# Mutating a minibinder against hemerythrin

The target is hemerythrin from Burkholderiales, possibly a single domain of the protein.

Target sequence: MVPPSLRIIQEEHVALAGVLKALRQMEHQGPGDAPQPFFDAMRAMLFYIDEFPERQHHPKESQWLFPRVAARSEEAARAIEQLDRDHESGEAAVRELQHLLLAWELLGEPRRAAFAGALMRYNDFYLAHMRVEDAVVLPAALAELGADDWHAIDQAFATNDLLLTPGVPRDPAFERLYAAIRHALPAPAP

Starting minibinder: SAEEEKILEEIRELLEELKEIIEKMEEVKENGGDEDEYENLVSQGNEVKAQIAERYKASTGNSPEEIAIKKSLLDELRVYLKYLF

Predicted structure:
Amino acid sequence: MVPPSLRIIQEEHVALAGVLKALRQMEHQGPGDAPQPFFDAMRAMLFYIDEFPERQHHPKESQWLFPRVAARSEEAARAIEQLDRDHESGEAAVRELQHLLLAWELLGEPRRAAFAGALMRYNDFYLAHMRVEDAVVLPAALAELGADDWHAIDQAFATNDLLLTPGVPRDPAFERLYAAIRHALPAPAP
Amino acid sequence: SAEEEKILEEIRELLEELKEIIEKMEEVKENGGDEDEYENLVSQGNEVKAQIAERYKASTGNSPEEIAIKKSLLDELRVYLKYLF
Repeated sequence: MVPPSLRIIQEEHVALAGVLKALRQMEHQGPGDAPQPFFDAMRAMLFYIDEFPERQHHPKESQWLFPRVAARSEEAARAIEQLDRDHESGEAAVRELQHLLLAWELLGEPRRAAFAGALMRYNDFYLAHMRVEDAVVLPAALAELGADDWHAIDQAFATNDLLLTPGVPRDPAFERLYAAIRHALPAPAP
Repeated sequence: SAEEEKILEEIRELLEELKEIIEKMEEVKENGGDEDEYENLVSQGNEVKAQIAERYKASTGNSPEEIAIKKSLLDELRVYLKYLF
């Protein structure tokens, strides 16, 4: 009933929101008396965002999902114009966060506010972005796309690395990344 | 500005050392992953990162060119730290 790619997209949205929440909570609390583990976990979470949402998830949405939905829904097409622009800018935004985090780590507390501000803007930007996808694009996709469309989209998303999806085997190449961030993430719901 | 150029060159040398450490880490991973050796390399990388931080704090140059160079070197460090865990 639900296409596999739709489930993957929704799970990745939940994972990104969870990582952003963890980043904000950690930034609010600060490094305390353990700065190296703090910055290592924050850096790992930003690398997660760069390697999975930004490198895998968003390009596949823009390449495989959005054009098919835009061809069949005028309302979704208007939303997609902005969503594609958001995806084009997202990689630079993550790199800026990585740069500002490193400046905070190396140069100290005077640099913290710039990171915190950029993180809040990135968080608000992507929550609004995902809300439009969930409210406008995904419903239009379910309503308008046919079996051949879903077959193509499902094949494209089957190759995503699902680092933070419960119950899915992790690519061994990313075990150290997962280990670096796992304690900052909320426990899975029972 | 001879002192500033020396500091920037020291940062470049430390970045090259960090790159070599990361290359060794990839070799260990490809060769079956000796965990103690890998952890030692991570520790060495973090020591180099700390030395880079000290050189950045010592840098006082603030011309547009010097600021741009320091930003470029920081971005290079950002890329290498992706692999340091």

All structures and binding effects described here are computed predictions, not experimental findings.

## K82R

With K82R in place, the target is predicted to be engaged better than by the starting design. The binder's Lys82, in helix 3, rests against target Phe47 and forms a salt bridge with Glu51, but lies near the target's positive Arg55. Arginine keeps both favorable contacts, and in this model the close approach to Arg55 disappears. Its flat guanidinium group may suit a site that pairs an aromatic ring with a carboxylate. This mutant becomes the template, the design on which further mutations are made.

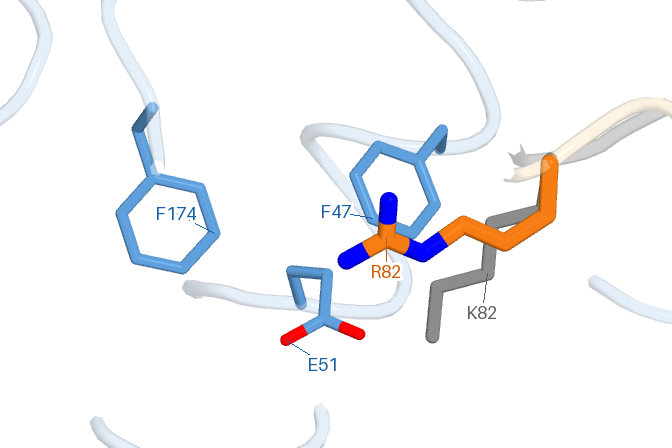
K82R beside target Phe47, Glu51 and Phe174, with the old side chain in gray, the new one in orange and target residues in blue. Dashes in these pictures mark polar contacts in a single prediction; the text goes by what most predictions agree on, which may be fewer bonds.

## V42Y/K71D

V42Y/K71D is expected to strongly disfavor complex formation. In the template, neither Val42 in helix 2 nor Lys71 in helix 3 touches the target consistently. The mutant cannot be placed reliably on the target, so contacts do not explain the loss or show which mutation causes it. Both are set aside.

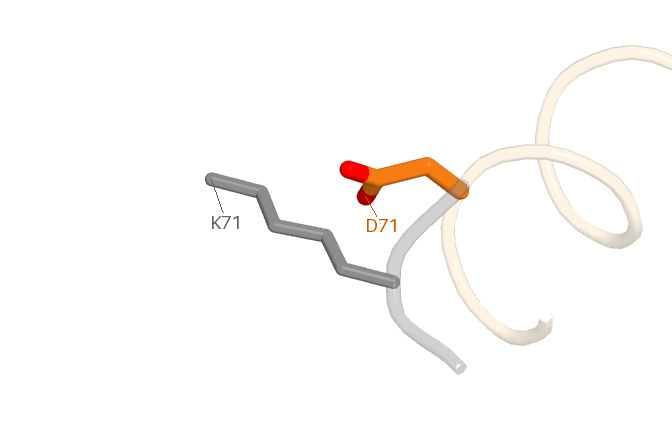
K71D, with the mutant laid onto the template's pose and no target residue near enough to draw.

## L74K/R82K

The L74K/R82K mutant's predicted affinity for the target falls sharply. Binder Leu74, in helix 3, lies against target Leu102 and Leu106. Lysine still reaches both and adds His99, but placing a charge among leucines is probably costly. Binder Lys82 keeps target Phe47, pairs with Asp50 instead of Glu51, and again approaches Arg55. This reverses the earlier gain, so both mutations may contribute. Despite a new backbone hydrogen bond from binder Phe85 to target Arg176, the mutant is dropped.

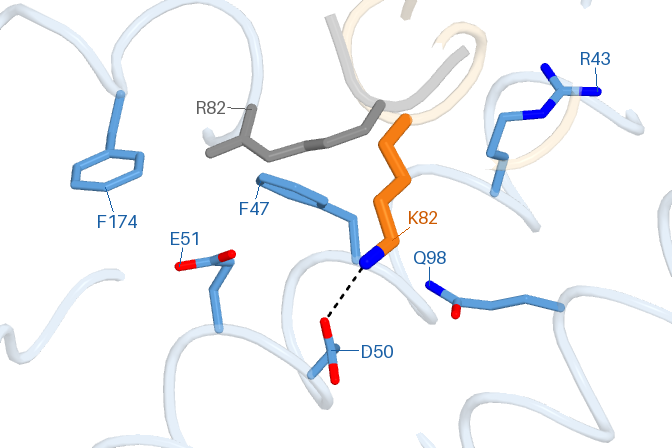
R82K among target Arg43, Phe47, Asp50, Glu51, Gln98 and Phe174.

## Y56I/L77I

With Y56I/L77I in place, modelled engagement of the target is far worse than with the template. Binder Tyr56, in helix 2, covers target Leu106 and Leu107, while binder Leu77, in helix 3, meets target Leu102. No dependable binding arrangement emerges for the mutant. Isoleucine is hydrophobic too, but it branches near the backbone and may fit one or both helical sites poorly. The template stays.

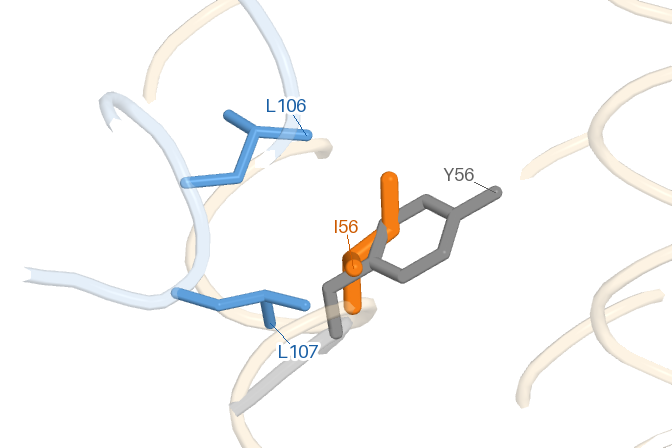
Y56I near target Leu106 and Leu107, with the mutant laid onto the template's pose.

## Y56F/K71D

Y56F/K71D is expected to strongly favor complex formation. Binder Phe56 covers target Leu106 and Leu107 as tyrosine did, without a polar hydroxyl to accommodate. Where Lys71 had no stable partner, binder Asp71 contacts target His99 and forms a salt bridge with Arg111. Binder Lys57 also settles against target Leu106, while the binder's Tyr38, Lys49 and Asp75 lose their respective contacts with target Arg176, Glu105 and His99.

A less polar ring and a new charge pair are both plausible benefits, and their shares cannot be separated. Since Asp71 is accommodated here, Tyr42 becomes the likelier culprit in V42Y/K71D. The template now carries Y56F/K71D/K82R.

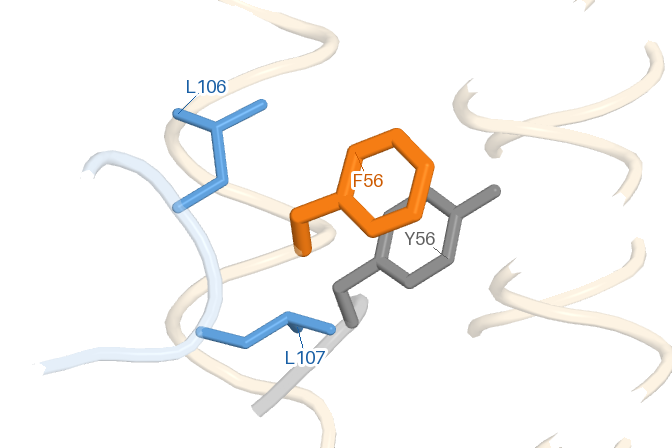
Y56F beside target Leu106 and Leu107.

## F85Q

The F85Q mutant's computed affinity is roughly maintained. Phe85, in the binder's terminal loop, touches target Arg43, Ala44, Phe47 and Leu177, and its backbone hydrogen-bonds to Arg176. Glutamine retains only the Phe47 contact. The contacts do not explain why so little changes, though a chain end may be mobile and contribute less than a static structure suggests. The template keeps Phe85.

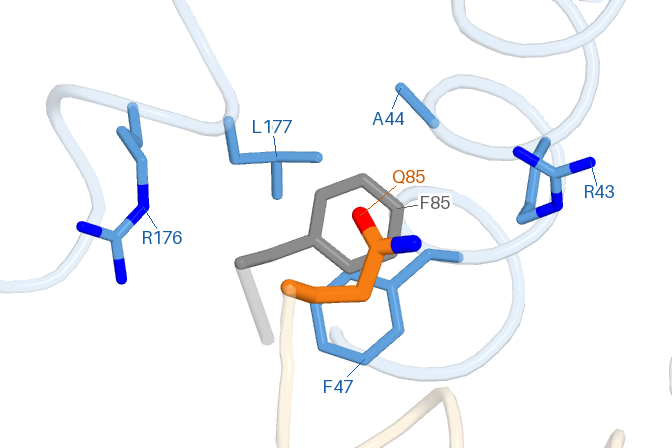
F85Q with target Arg43, Ala44, Phe47, Arg176 and Leu177.

## K57V/L81I

With K57V/L81I in place, the target is predicted to be engaged far worse than by the template. In binder helix 2, the long Lys57 side chain lies against target Leu106, which valine only grazes. In binder helix 3, Leu81 contacts target Leu102, whereas isoleucine meets Arg43 instead. Thinner coverage of the target's leucines could explain the loss, as could adding beta-branched residues to helices. Neither mutation is kept.

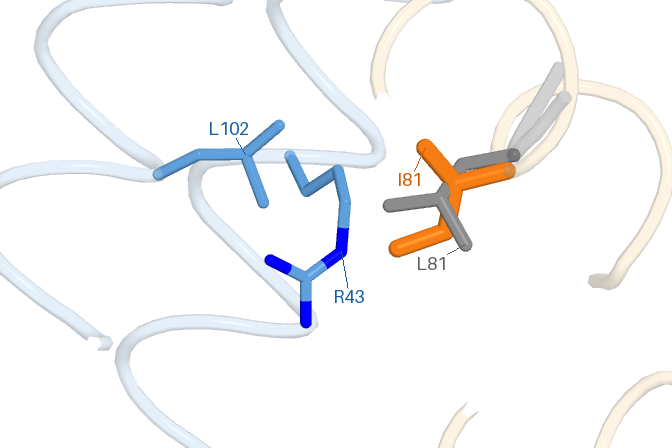
L81I near target Arg43 and Leu102.

## F56L/I69T

F56L/I69T likely disfavors complex formation, according to the prediction. Binder Phe56 spans target Leu106 and Leu107, but the smaller leucine reaches only Leu106. Binder position 69, in helix 3, makes no lasting target contact before or after. Elsewhere, binder Asp71 and Leu74 stop packing against target His99, while binder Lys49 and Arg78 gain target Glu105 and Leu102, respectively. The missing ring is the more direct explanation, although threonine could also weaken its helix. The template is unchanged.

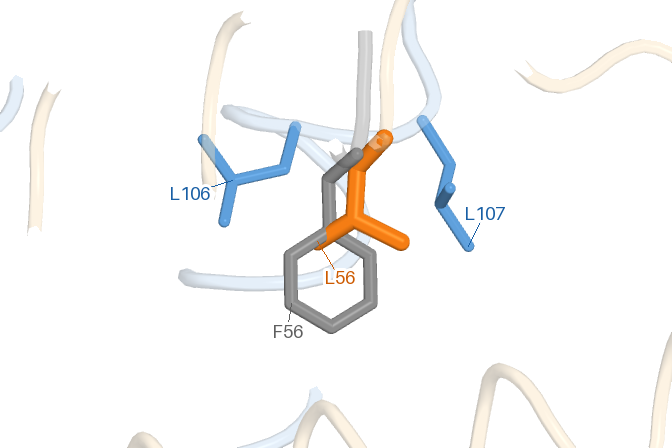
F56L beside target Leu106 and Leu107.

## R78Y/F85Q

The R78Y/F85Q mutant's predicted affinity decreases greatly. Binder Arg78, in helix 3, runs along target Arg95, Gln98 and His99 and hydrogen-bonds to Gln98, despite sharing Arg95's positive charge. Tyrosine preserves only the packing and hydrogen bond with Gln98. Binder Gln85 now has no consistent partner, and binder Lys57 leaves target Leu106. Because F85Q alone is about neutral, R78Y is the probable cause, perhaps aggravated by the pairing. The mutant is discarded.

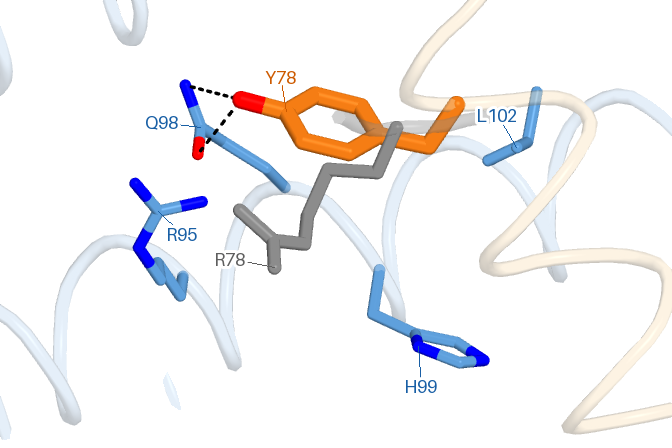
R78Y with target Arg95, Gln98, His99 and Leu102.

## R78P

With R78P in place, modelled engagement is much poorer than with the template. Proline touches target Gln98 and Leu102 but gives up Arg95, His99 and the hydrogen bond to Gln98. Lacking a backbone amide hydrogen, it probably also distorts helix 3. Binder Asp75 gains a hydrogen bond to target His99, while binder Lys57 and Phe85 part from target Leu106 and Arg43, respectively. Removing a like-charge pair evidently need not help, and Arg78 stays.

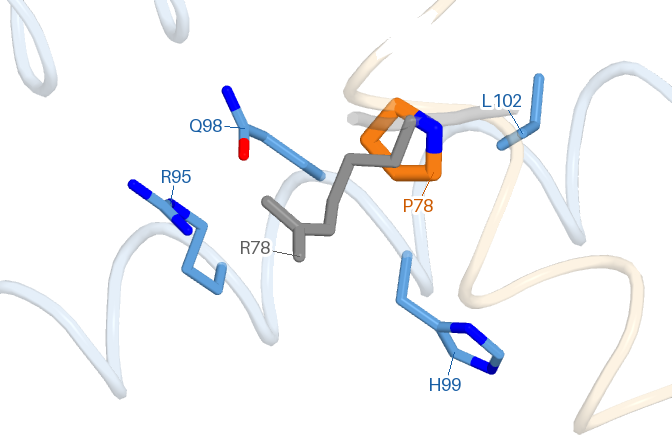
R78P with target Arg95, Gln98, His99 and Leu102.

## V42M

V42M is expected to leave complex formation essentially unaffected. Binder Val42 only brushes target Arg176, and the longer methionine does no more. A flexible side chain may be easier to house at this peripheral site than the rigid tyrosine tried earlier, but it finds nothing new to hold. The template retains valine.

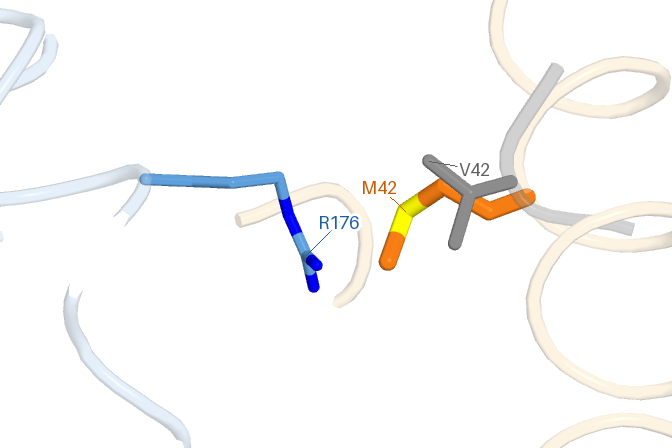
V42M near target Arg176.

## L74V/L77F

The L74V/L77F mutant's computed affinity drops steeply. In the template, Leu74 nestles among target His99, Leu102, Ala103, Leu106 and Leu107. The mutant binder shifts position, and its Val74 touches only target Gln98, while its Phe77 adds target Arg43 to the Leu102 contact that leucine made.

Binder Asp71 loses target His99 and Arg111, and binder Lys57 loses target Leu106. New contacts from binder Lys49, Ala53 and Lys70 to target Glu105, Leu106 and His99, respectively, do not compensate. Shrinking one side chain while enlarging its helical neighbor plausibly unseats helix 3. Both leucines stay.

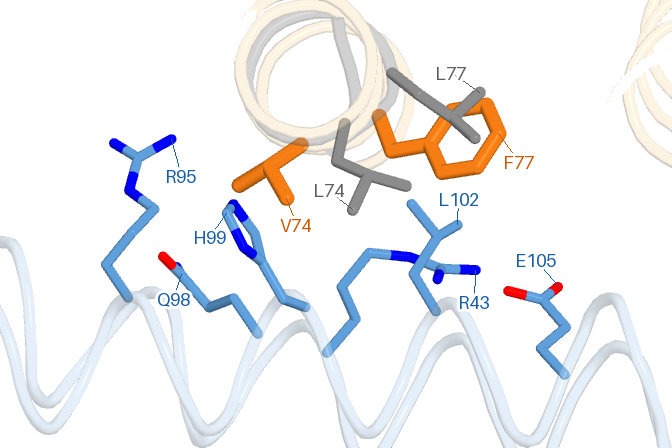
L74V/L77F with target Arg43, Arg95, Gln98, His99, Leu102 and Glu105, the template laid onto the mutant's pose.

## F85A

With F85A in place, the target is predicted to be engaged about as well as by the template. Alanine still touches target Phe47, but loses Arg43, Ala44, Leu177 and the backbone hydrogen bond to Arg176. Together with F85Q, this suggests that the binder's last residue does not need a large ring. With no gain, the mutation is not carried forward.

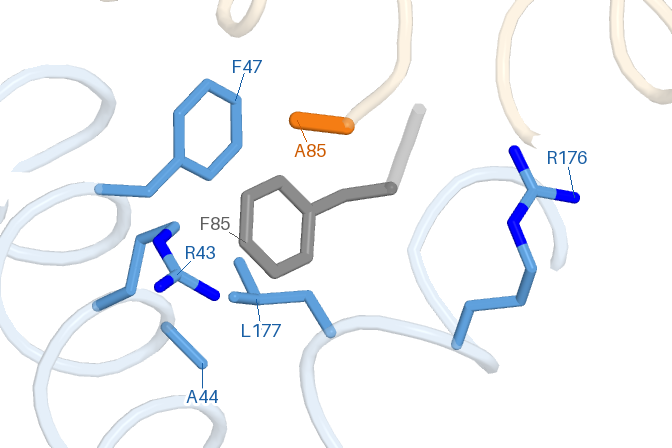
F85A with target Arg43, Ala44, Phe47, Arg176 and Leu177.

## K57L/F85L

K57L/F85L is predicted to disfavor complex formation. Binder Leu57 contacts target Leu106 as lysine did, binder Leu85 keeps only target Phe47, and binder Arg78 gains target Leu102. Glutamine and alanine shed the same contacts at position 85 with little effect, which casts suspicion on K57L or the combination. The contacts offer no clear cause. The template stands.

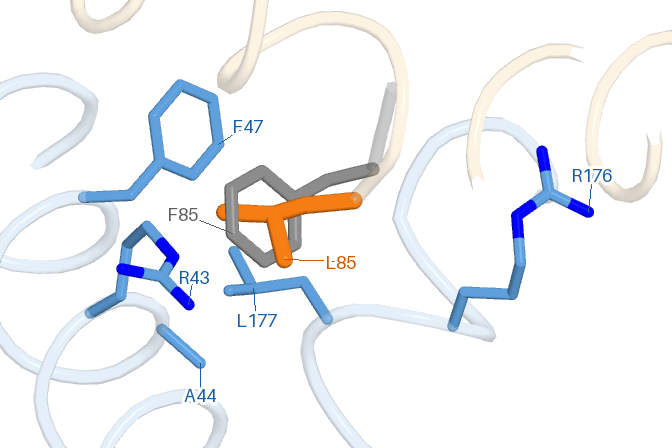
F85L with target Arg43, Ala44, Phe47, Arg176 and Leu177.

## F56V/R78N

The F56V/R78N mutant's predicted affinity is far lower than the template's. Binder Val56 still touches target Leu106 and Leu107, though with a smaller side chain. Binder Asn78 hydrogen-bonds to the backbone of target Gln98 and lies against Gln98 and Leu102, but misses Arg95 and His99.

The binder also loses Asp71's salt bridge and the leucine contacts of Lys57 and Leu81, while its Tyr38, Lys49 and Lys70 pick up target Arg176, Glu105 and Leu107, respectively. Either shortened side chain could drive this rearrangement, and neither is adopted.

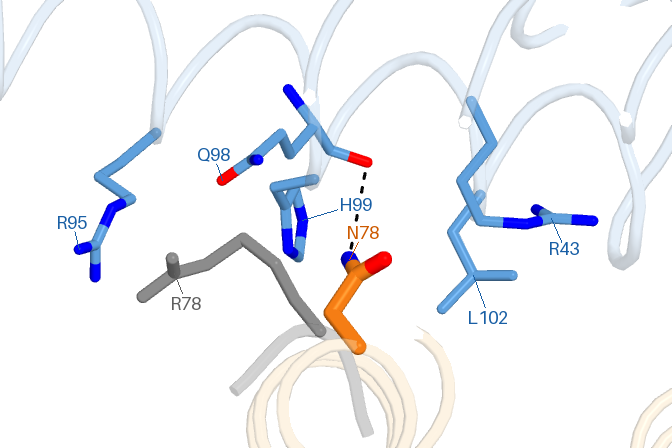
R78N with target Arg43, Arg95, Gln98, His99 and Leu102.

## K57Q

With K57Q in place, modelled engagement roughly matches the template's. Glutamine at binder position 57 rests on target Leu106, just as lysine does. Both offer an unbranched stem and a polar tip, so the positive charge appears dispensable. The template keeps Lys57.

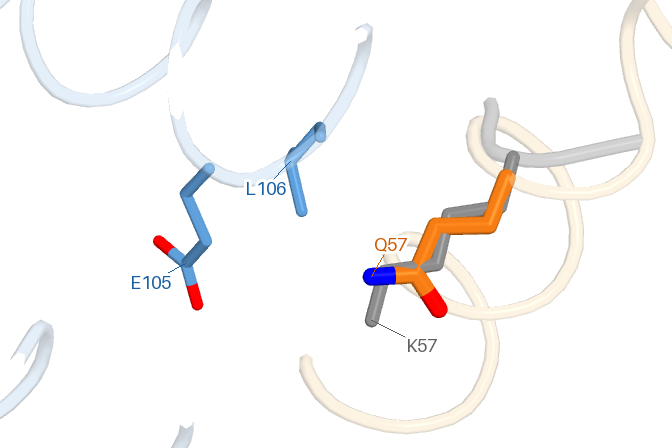
K57Q beside target Glu105 and Leu106.

## Y56F/K71D/K82R and the target's preferences

The best design of the series carries Y56F/K71D/K82R. It is predicted to bind far better than the starting design, and its interface is modelled with confidence.

Final sequence: SAEEEKILEEIRELLEELKEIIEKMEEVKENGGDEDEYENLVSQGNEVKAQIAERFKASTGNSPEEIAIKDSLLDELRVYLRYLF

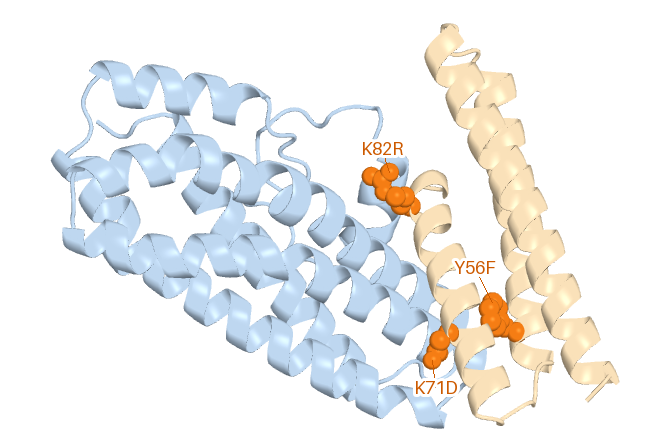
The whole final complex, with the target in pale blue, the binder in pale orange and the Y56F/K71D/K82R side chains as orange spheres.

The predictions favor close hydrophobic coverage of the target's helical patch at Leu102, Leu106 and Leu107. The binder supplies it with leucines at 74, 77 and 81, a phenylalanine at 56, and the stem of lysine or glutamine at 57. Most of this evidence comes from paired mutations, so individual contributions remain uncertain.

Around that patch, the favored binder has Asp71 opposite target Arg111, a long Arg78 along target Gln98 and His99, and Arg82 against target Phe47 and Glu51. Nearby like charges seem tolerable, since in the final model these arginines lie close to target Arg95 and Arg55, respectively. The binder's edges allow more freedom, accepting methionine at 42 and glutamine or alanine at 85.

The predictions argue against proline at binder position 78 and, less directly, tyrosine or asparagine there, tyrosine at 42 and leucine at 57. Over the leucine patch, they favor avoiding a charge at 74, a smaller residue at 56, and beta-branched or bulkier replacements for the binder's leucines.